# Fitting a minibinder to a TetR-type protein

How can a small helical protein cover a surface where oily side chains lie among hydroxyls, amides and charges? Burying nonpolar groups is generally favorable, but burying a polar group strips away water that a new partner must replace. That is the problem posed by this target, an HTH tetR-type domain-containing protein.

Target sequence: MPDAGSQRSDALRNREAILQVAHDALAANPDASLNSIAKRAGVGAGTLYRHFPTREALILEVYRHDVGRLVGSVPDVLAAHADAPLDALRRWFTTLTAYVRLKHGLGDALNTAAAQEVVSETSVSVTAAVGQLLDACARAGATRPGLDPADVIMIISCLWRTPDTPEGAAQAARLLELAIDGFRP

Starting 63-residue minibinder: SSEEIREEFLRLAREALEYLPKDSLLYLAIEYAIASAEDDDDVFFYLFGMFYLKKFLKKARSS

In silico complex, binder last:
């Protein structure tokens, strides 16, 4: 019979599988149900509810998971764009925008205390990651030195308010480029 | 409530504008966020924005 360590490892694998499936399902269909996510992940509804008692809890944990992976990707993104760190910054923010937009339209469904905790925790990590990207850009002469990562994030996040349509996505891309032009030496 | 969060975001955003040059990129971004706040469903955006507005104001107020 499995020991306590094995049961904990199985529960962690189930949680990770659920989060990845939820990410994919919500990206394809923002209205994807908890039951459909459980089915796609190969787990029973009871198992899903033990990990994520509410749709809000699932969505916030998907956001935490996605941001954690994105923060951890900074060295790889910089290596992949070693000669063009501004492209690393663009790609990184484009991915962050996509993760943030997964939470669009969830206003009254969010538990404010839980959401505030997740946002505060992830924002510390995001700020550090952006600092690393900006340092690489400044060293390469692609941006002026001394940009405050919190200010940069605030500028980018305020521009994410465009509509969730193809036209809104095109506008967001143009606004991102205007912001990046504002960061140049 | 989501309305209370939106109102707090707007209060902090308007205060932040008092510390910024009107032609700065950050000023313009915050103005856009205020103007677009007519959509009050996006509590996540307000919580995200408030985290950074509070950080900015803590620094600006102590200058």
């Amino acid at each position: 019979m499995p020991d306590a360590g094995s049961q904990r490892s199985d529960a962690l694998r189930n949680r990770e599988a659920i989060l990845q499936v939820a990410h994919d399902a919500l990206a394809a269909n923002p209205d994807a149900s908890l039951n459909s996510i459980a089915k796609r992940a190969g787990v029973g509804a009871g198992t899903l509810y033990r990990h994520f008692p509410t749709r809000e809890a699932l969505i916030l944990e998907v956001y935490r998971h996605d941001v954690g992976r994105l923060v951890g990707s900074v060295p790889d993104v910089l290596a992949a764009h070693a000669d063009a760190p501004l492209d690393a910054l663009r790609r990184w923010f484009t991915t962050l925008t996509a993760y943030v937009r997964l939470k669009h339209g969830l206003g009254d469904a969010l538990n404010t205390a839980a959401a505030q905790e997740v946002v505060s925790e992830t924002s510390v990590s995001v700020t550090a990651a952006v600092g690393q990207l900006l340092d690489a850009c400044a060293r390469a002469g692609a941006t002026r030195p001394g940009l405050d990562p919190a200010d940069v994030i605030m500028i980018i996040s305020c521009l994410w308010r465009t509509p969730d349509t193809p036209e809104g996505a095109a506008q967001a891309a143009r606004l991102l480029e205007l912001a990046i032009d504002g960061f140049r030496p | 409530s989501s309305e209370e969060i939106r109102e707090e975001f707007l209060r902090l955003a308007r205060e932040a504008l008092e510390y910024l040059p009107k032609d700065s990129l950050l000023y313009l971004a915050i103005e856009y966020a205020i103007a677009s706040a007519e959509d009050d469903d996006d509590v996540f955006f307000y919580l995200f924005g408030m985290f950074y507005l509070k950080k900015f104001l803590k620094k600006a107020r102590s200058s």

Every structure and every judgment about binding here comes from computation, with no laboratory measurement behind it. Each design makes one or more replacements in the parent sequence, meaning the best binder so far. Replaced positions always belong to the binder, which initially meets the target mainly through its second and third helices.

## Design 1: position 53

Problem: What follows from replacing L with F at position 53, in the third helix?

Solution: The design scores about level with the parent sequence, which is kept. Leucine and phenylalanine both rest against target M154, so the larger ring appears to offer nothing extra.

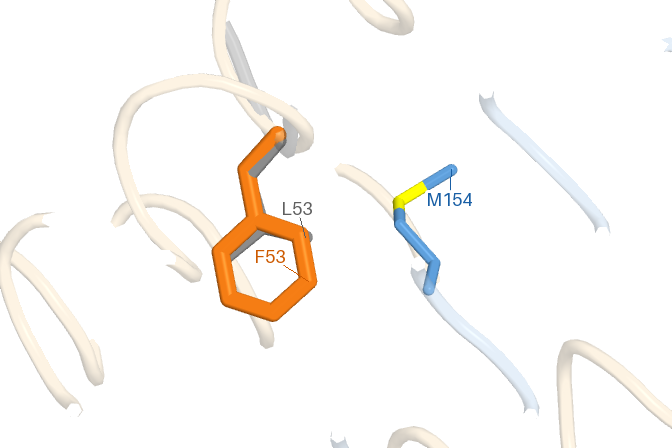
L to F at position 53 beside target M154, with the old side chain gray, the new one orange and target residues blue. Dashes in these pictures mark polar contacts in a single prediction; the text counts only contacts that most of the models share.

## Design 2: positions 45 and 47

Problem: How does the third helix respond to F to A at position 45 and L to Q at position 47?

Solution: The pair is predicted to weaken binding greatly and is discarded. Alanine hardly reaches target R161, which the phenylalanine lay against. Glutamine 47 hydrogen-bonds to the backbone of target L110 and stays beside Q116, but gives up leucine's contacts with A115 and V119. Lost nonpolar coverage is a likely cause, though neither replacement can be singled out.

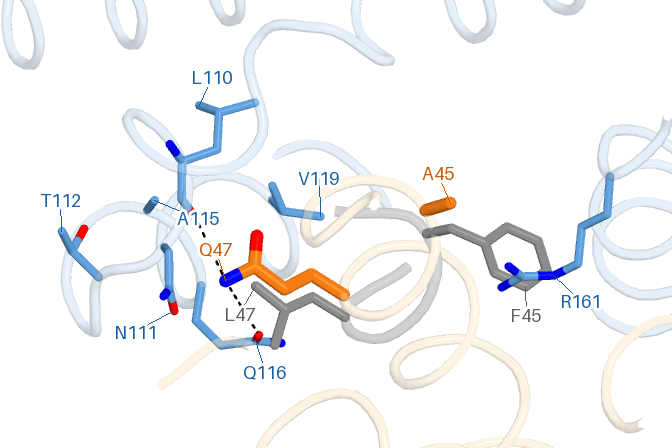
L to Q at position 47 and F to A at position 45, with target L110, A115, Q116, V119 and R161.

## Design 3: position 36

Problem: What does S to L at position 36, in the second helix, do?

Solution: It is expected to reduce affinity, so serine stays. Leucine presses against target R161, which serine only grazes, while binder Y32 shifts from R161 to target C158. The added bulk may displace a useful neighbor.

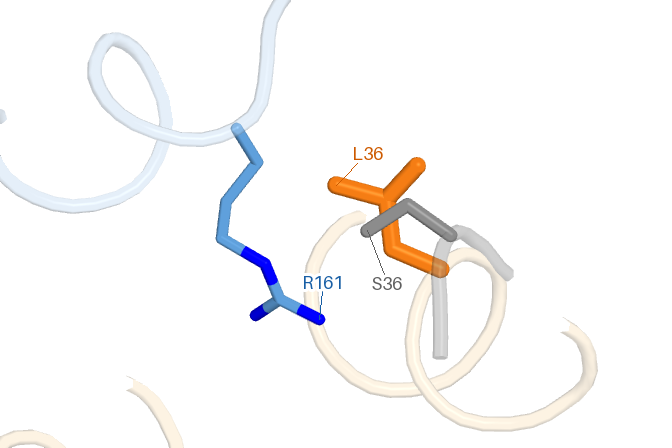
S to L at position 36, next to target R161.

## Design 4: positions 51 and 56

Problem: What if the third helix takes F to S at position 51 and F to L at position 56?

Solution: This design scores below the parent sequence and is dropped. Serine scarcely reaches target S120 and S123, which the ring covered, and leucine loses the contact with target M154. Binder Y52 also loses its hydrogen bond to target T127. The helix seems less well seated, through either replacement or both.

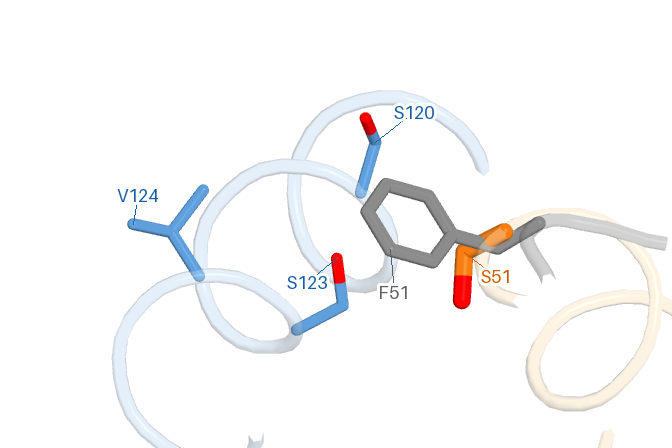
F to S at position 51, with target S120, S123 and V124.

## Design 5: positions 39 and 44

Problem: How do D to E at loop position 39 and F to M at position 44, in the third helix, fare?

Solution: Predicted binding is essentially unchanged, and neither is kept. Position 39 has no lasting target contact with either acid. Methionine retains phenylalanine's contacts with target Y63 and V119 and trades V100 and K103 for L110, suggesting that a flexible nonpolar chain can stand in for the ring.

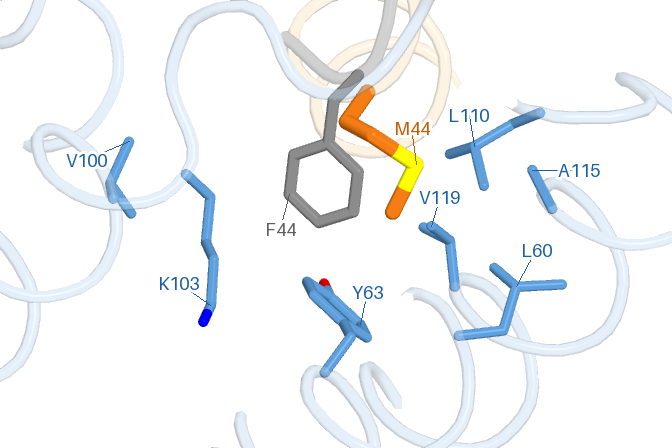
F to M at position 44, among target Y63, V100, K103, L110 and V119.

## Design 6: position 41

Problem: What comes of D to H at loop position 41?

Solution: Expected affinity holds steady, and the parent sequence stands. Aspartate only brushes target G107 and D108, and histidine is similarly loose against these and H104. The position is probably too peripheral for the lost charge to matter.

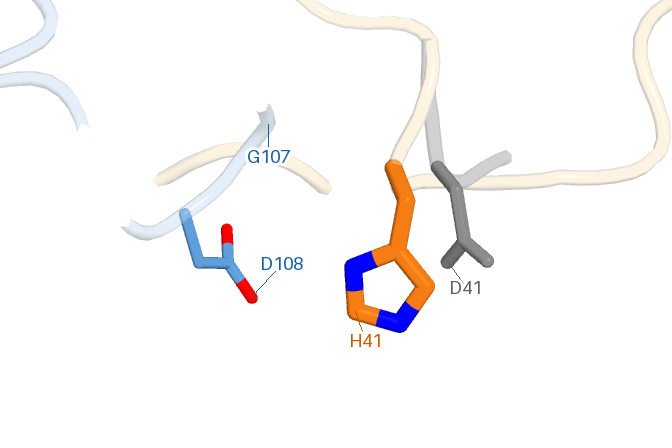
D to H at position 41, near target G107 and D108.

## Design 7: position 39

Problem: How does D to Q at loop position 39 compare?

Solution: It scores about the same and is not adopted. Neither the acid nor the neutral amide engages the target consistently, which fits the earlier tolerance of glutamate here.

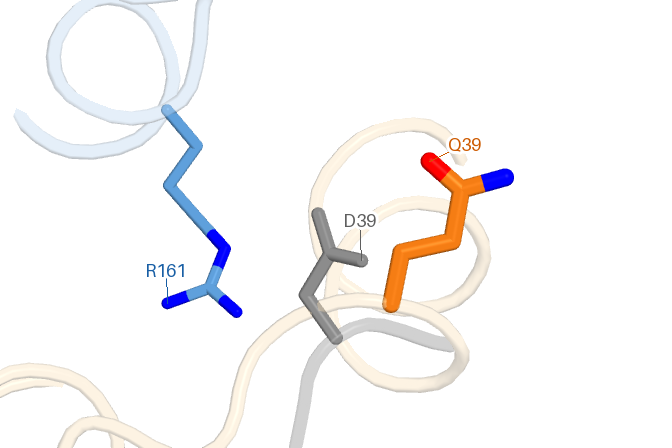
D to Q at position 39, shown with target R161.

## Design 8: positions 25 and 41

Problem: What happens with L to V at position 25, in the second helix, plus D to Y at loop position 41?

Solution: Together they are predicted to weaken binding and are set aside. The shorter valine keeps target I155 but no longer reaches A179, and binder A29 also parts from I155. Tyrosine finds no stable partner where aspartate made glancing contact. Looser second-helix packing may be responsible, but the tyrosine cannot be ruled out.

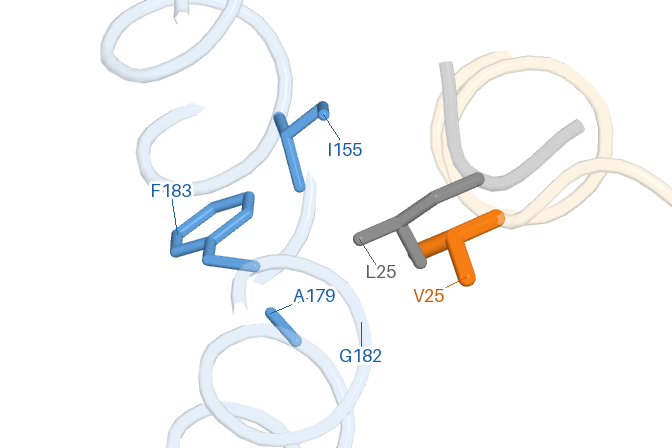
L to V at position 25, with target I155, A179, G182 and F183.

## Design 9: positions 29 and 56

Problem: What results from A to I at position 29, in the second helix, with F to K at position 56, in the third?

Solution: The combination scores below the parent sequence, which remains. Isoleucine adds target C158 to alanine's contact with I155. Lysine leaves target M154 for a salt bridge with D151, and binder I5, L25 and Y32 each lose contact elsewhere. Crowding at 29 or lost nonpolar contact at 56 could outweigh the new charge pair.

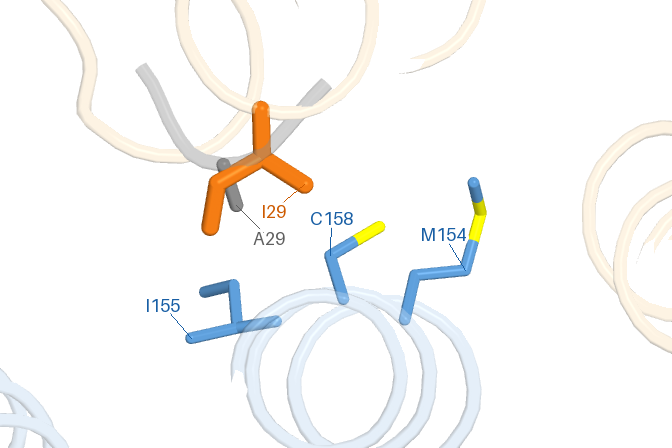
A to I at position 29, facing target M154, I155 and C158.

## Design 10: positions 5 and 45

Problem: What is the effect of I to M at position 5, in the first helix, and F to Q at position 45, in the third?

Solution: The pair is predicted to strengthen binding, and this design becomes the parent sequence. Methionine lacks isoleucine's steady contact with target T112, while position 45 moves from target R161 to W160. A slimmer, polar amide may suit this partly charged patch better than a phenyl ring, but the contacts do not settle which replacement helps.

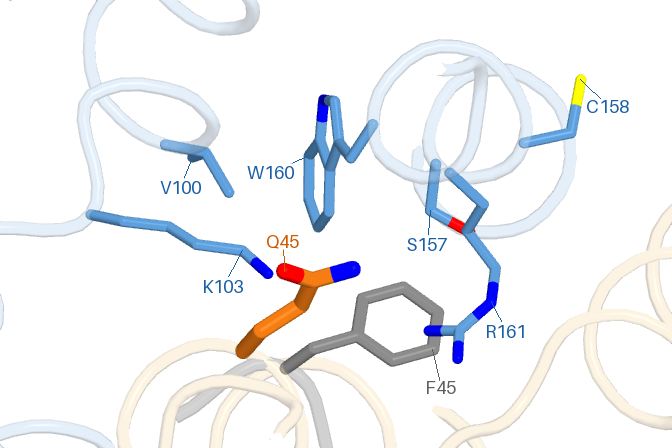
F to Q at position 45, with target K103, S157, W160 and R161.

## Design 11: position 52

Problem: What does Y to H at position 52, in the third helix, change?

Solution: The replacement is expected to reduce affinity, so tyrosine is retained. Tyrosine hydrogen-bonds to target T127 and the backbone of S123 while lying against S123, A150, I153 and M154. Histidine keeps only I153 and M154, apparently being too short to reach the polar partners.

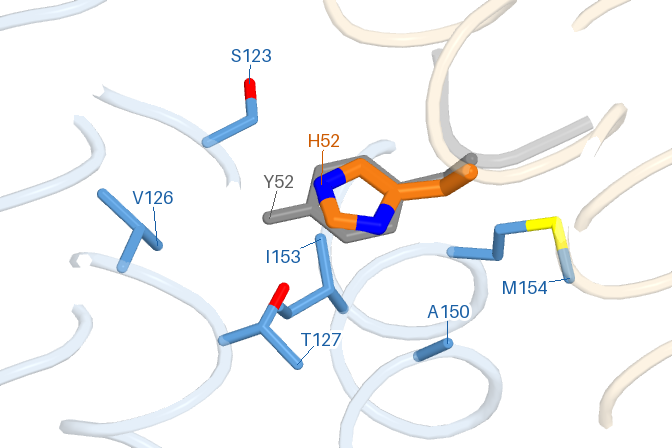
Y to H at position 52, among target S123, T127, A150, I153 and M154.

## Design 12: position 43

Problem: How does V to Q at position 43, early in the third helix, turn out?

Solution: Computed binding barely moves, and valine stays. Glutamine preserves the contact with target G107 and adds a hydrogen bond to its backbone. That bond may merely repay the cost of removing water from the amide.

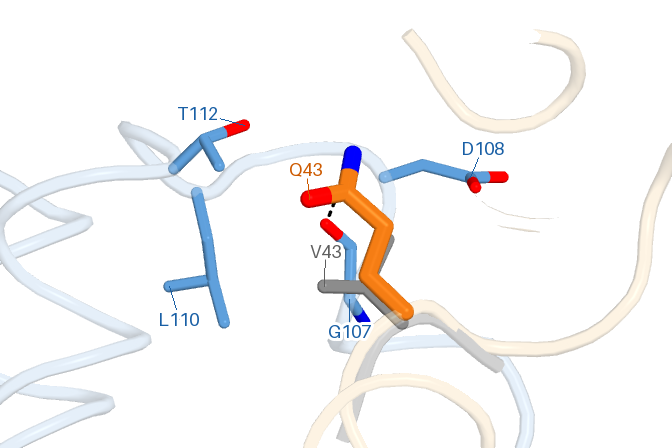
V to Q at position 43, beside target G107, D108, L110 and T112.

## Design 13: positions 32 and 52

Problem: What if Y to N at position 32, in the second helix, accompanies Y to H at position 52?

Solution: The design scores far below the parent sequence and is rejected. Histidine again forfeits the hydrogen bonds to target S123 and T127. Asparagine only skims target C158, whereas tyrosine covered C158 and R161. The drop exceeds that for histidine alone, suggesting that binder Y32 makes its own contribution.

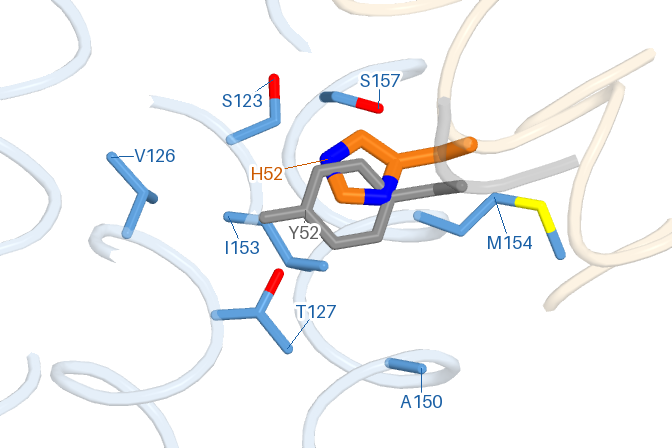
Y to H at position 52, with target S123, T127, I153, M154 and S157.

## Design 14: position 56

Problem: What follows from F to I at position 56, in the third helix?

Solution: This replacement is expected to enhance affinity and joins the parent sequence. Isoleucine keeps the ring's contact with target M154, unlike leucine and lysine in the earlier paired designs. Binder I30, A33 and D42 gain contacts with target M154, R161 and H104, respectively, although binder L25 leaves target A179 and binder Y52 leaves M154. The compact, branched side chain may let the helices settle more favorably.

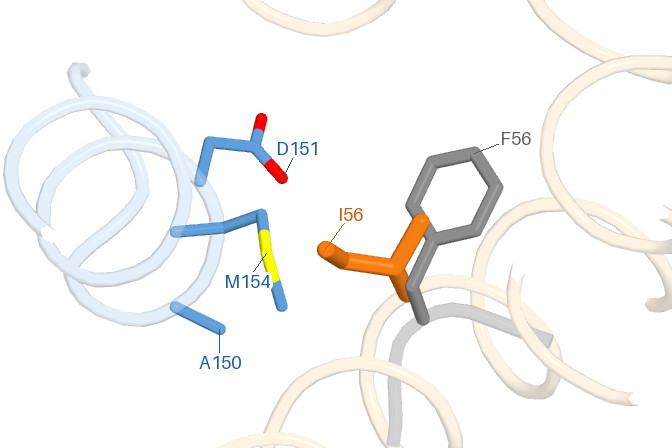
F to I at position 56, near target A150, D151 and M154.

## Design 15: positions 26 and 42

Problem: How do L to R at position 26, in the second helix, and D to F at loop position 42 fare?

Solution: They are predicted to weaken binding sharply and are not kept. In the parent sequence, binder L26 nestles against target D151, M154 and I155, and binder D42 meets target H104. The new complex cannot be modelled reliably, so its contacts offer no explanation. Placing a charge against methionine and isoleucine is one plausible cost.

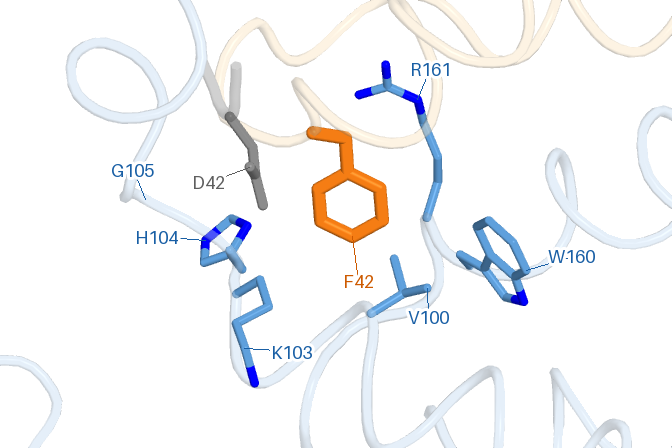
D to F at position 42, with target K103, H104, W160 and R161.

## Design 16: position 49

Problem: What does G to Y at position 49, within the third helix, bring?

Solution: It scores below the parent sequence, so glycine remains. Glycine hardly meets target M154, while tyrosine spreads across M154, S157, W160 and R161. However, binder A33 loses target R161 and binder F48 loses target V126, so the ring may wedge neighboring surfaces apart.

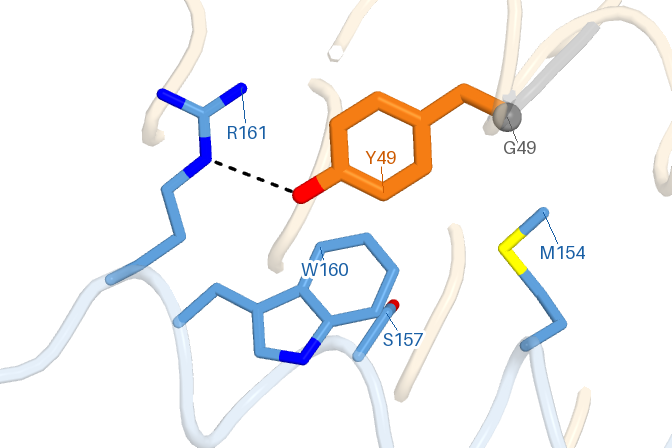
G to Y at position 49, against target M154, S157, W160 and R161.

## Design 17: position 51

Problem: What comes of F to N at position 51, in the third helix?

Solution: Predicted affinity is about the same, and phenylalanine stays. Asparagine still meets target S120 and S123 but loses V124, while binder S1 and S2 gain hydrogen bonds to target N111 and D108. An aromatic ring appears dispensable if the side chain still reaches the target's serines.

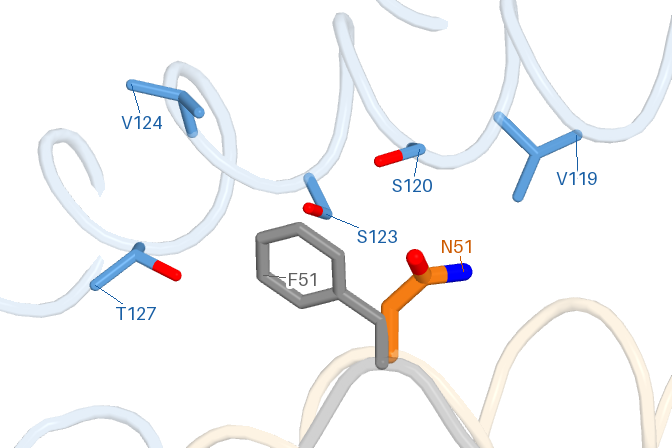
F to N at position 51, beside target S120, S123 and V124.

## What does this target want from a binder?

The best overall is design 14, which scores far above the starting binder. It carries I to M at position 5, F to Q at position 45 and F to I at position 56.

Final sequence: SSEEMREEFLRLAREALEYLPKDSLLYLAIEYAIASAEDDDDVFQYLFGMFYLKKILKKARSS

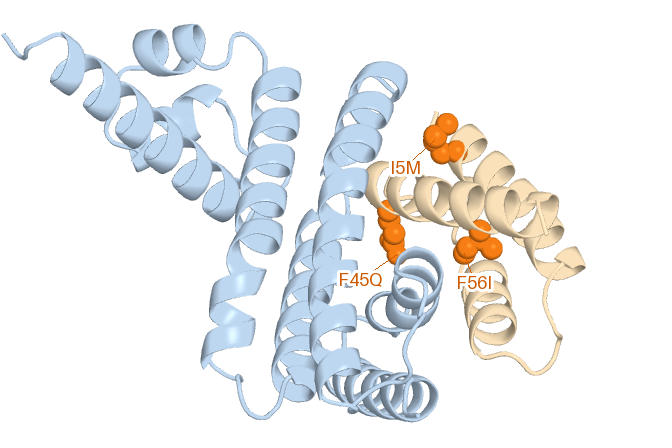
The whole final complex, with the target pale blue, the binder pale orange and side chains that differ from the start as orange spheres.

The predictions favor a largely nonpolar face on the third helix. Binder F44 sits among target I59, L60, Y63, L110 and V119, and methionine seems acceptable there. Binder L47 covers target A115, Q116 and V119, while binder F48, never varied, meets target V126, I153 and W160. Position 52 favors tyrosine, whose hydroxyl can reach target S123 and T127, and position 56 favors isoleucine against target M154. Glutamine at 45, beside target W160, is supported only together with methionine at 5. At the edge, binder K59 forms salt bridges with target D148 and D151.

On the second helix, the predictions favor keeping leucines at 25 and 26 against target I155, and tyrosine at 32 over target C158 and R161, though this evidence comes from paired replacements. Positions 39, 41, 43 and 51 tolerate some polar alternatives. The computed results argue against bulk at 36 and 49, against shortening the tyrosines at 32 and 52, and, more tentatively, against trading nonpolar contact for an isolated hydrogen bond or salt bridge.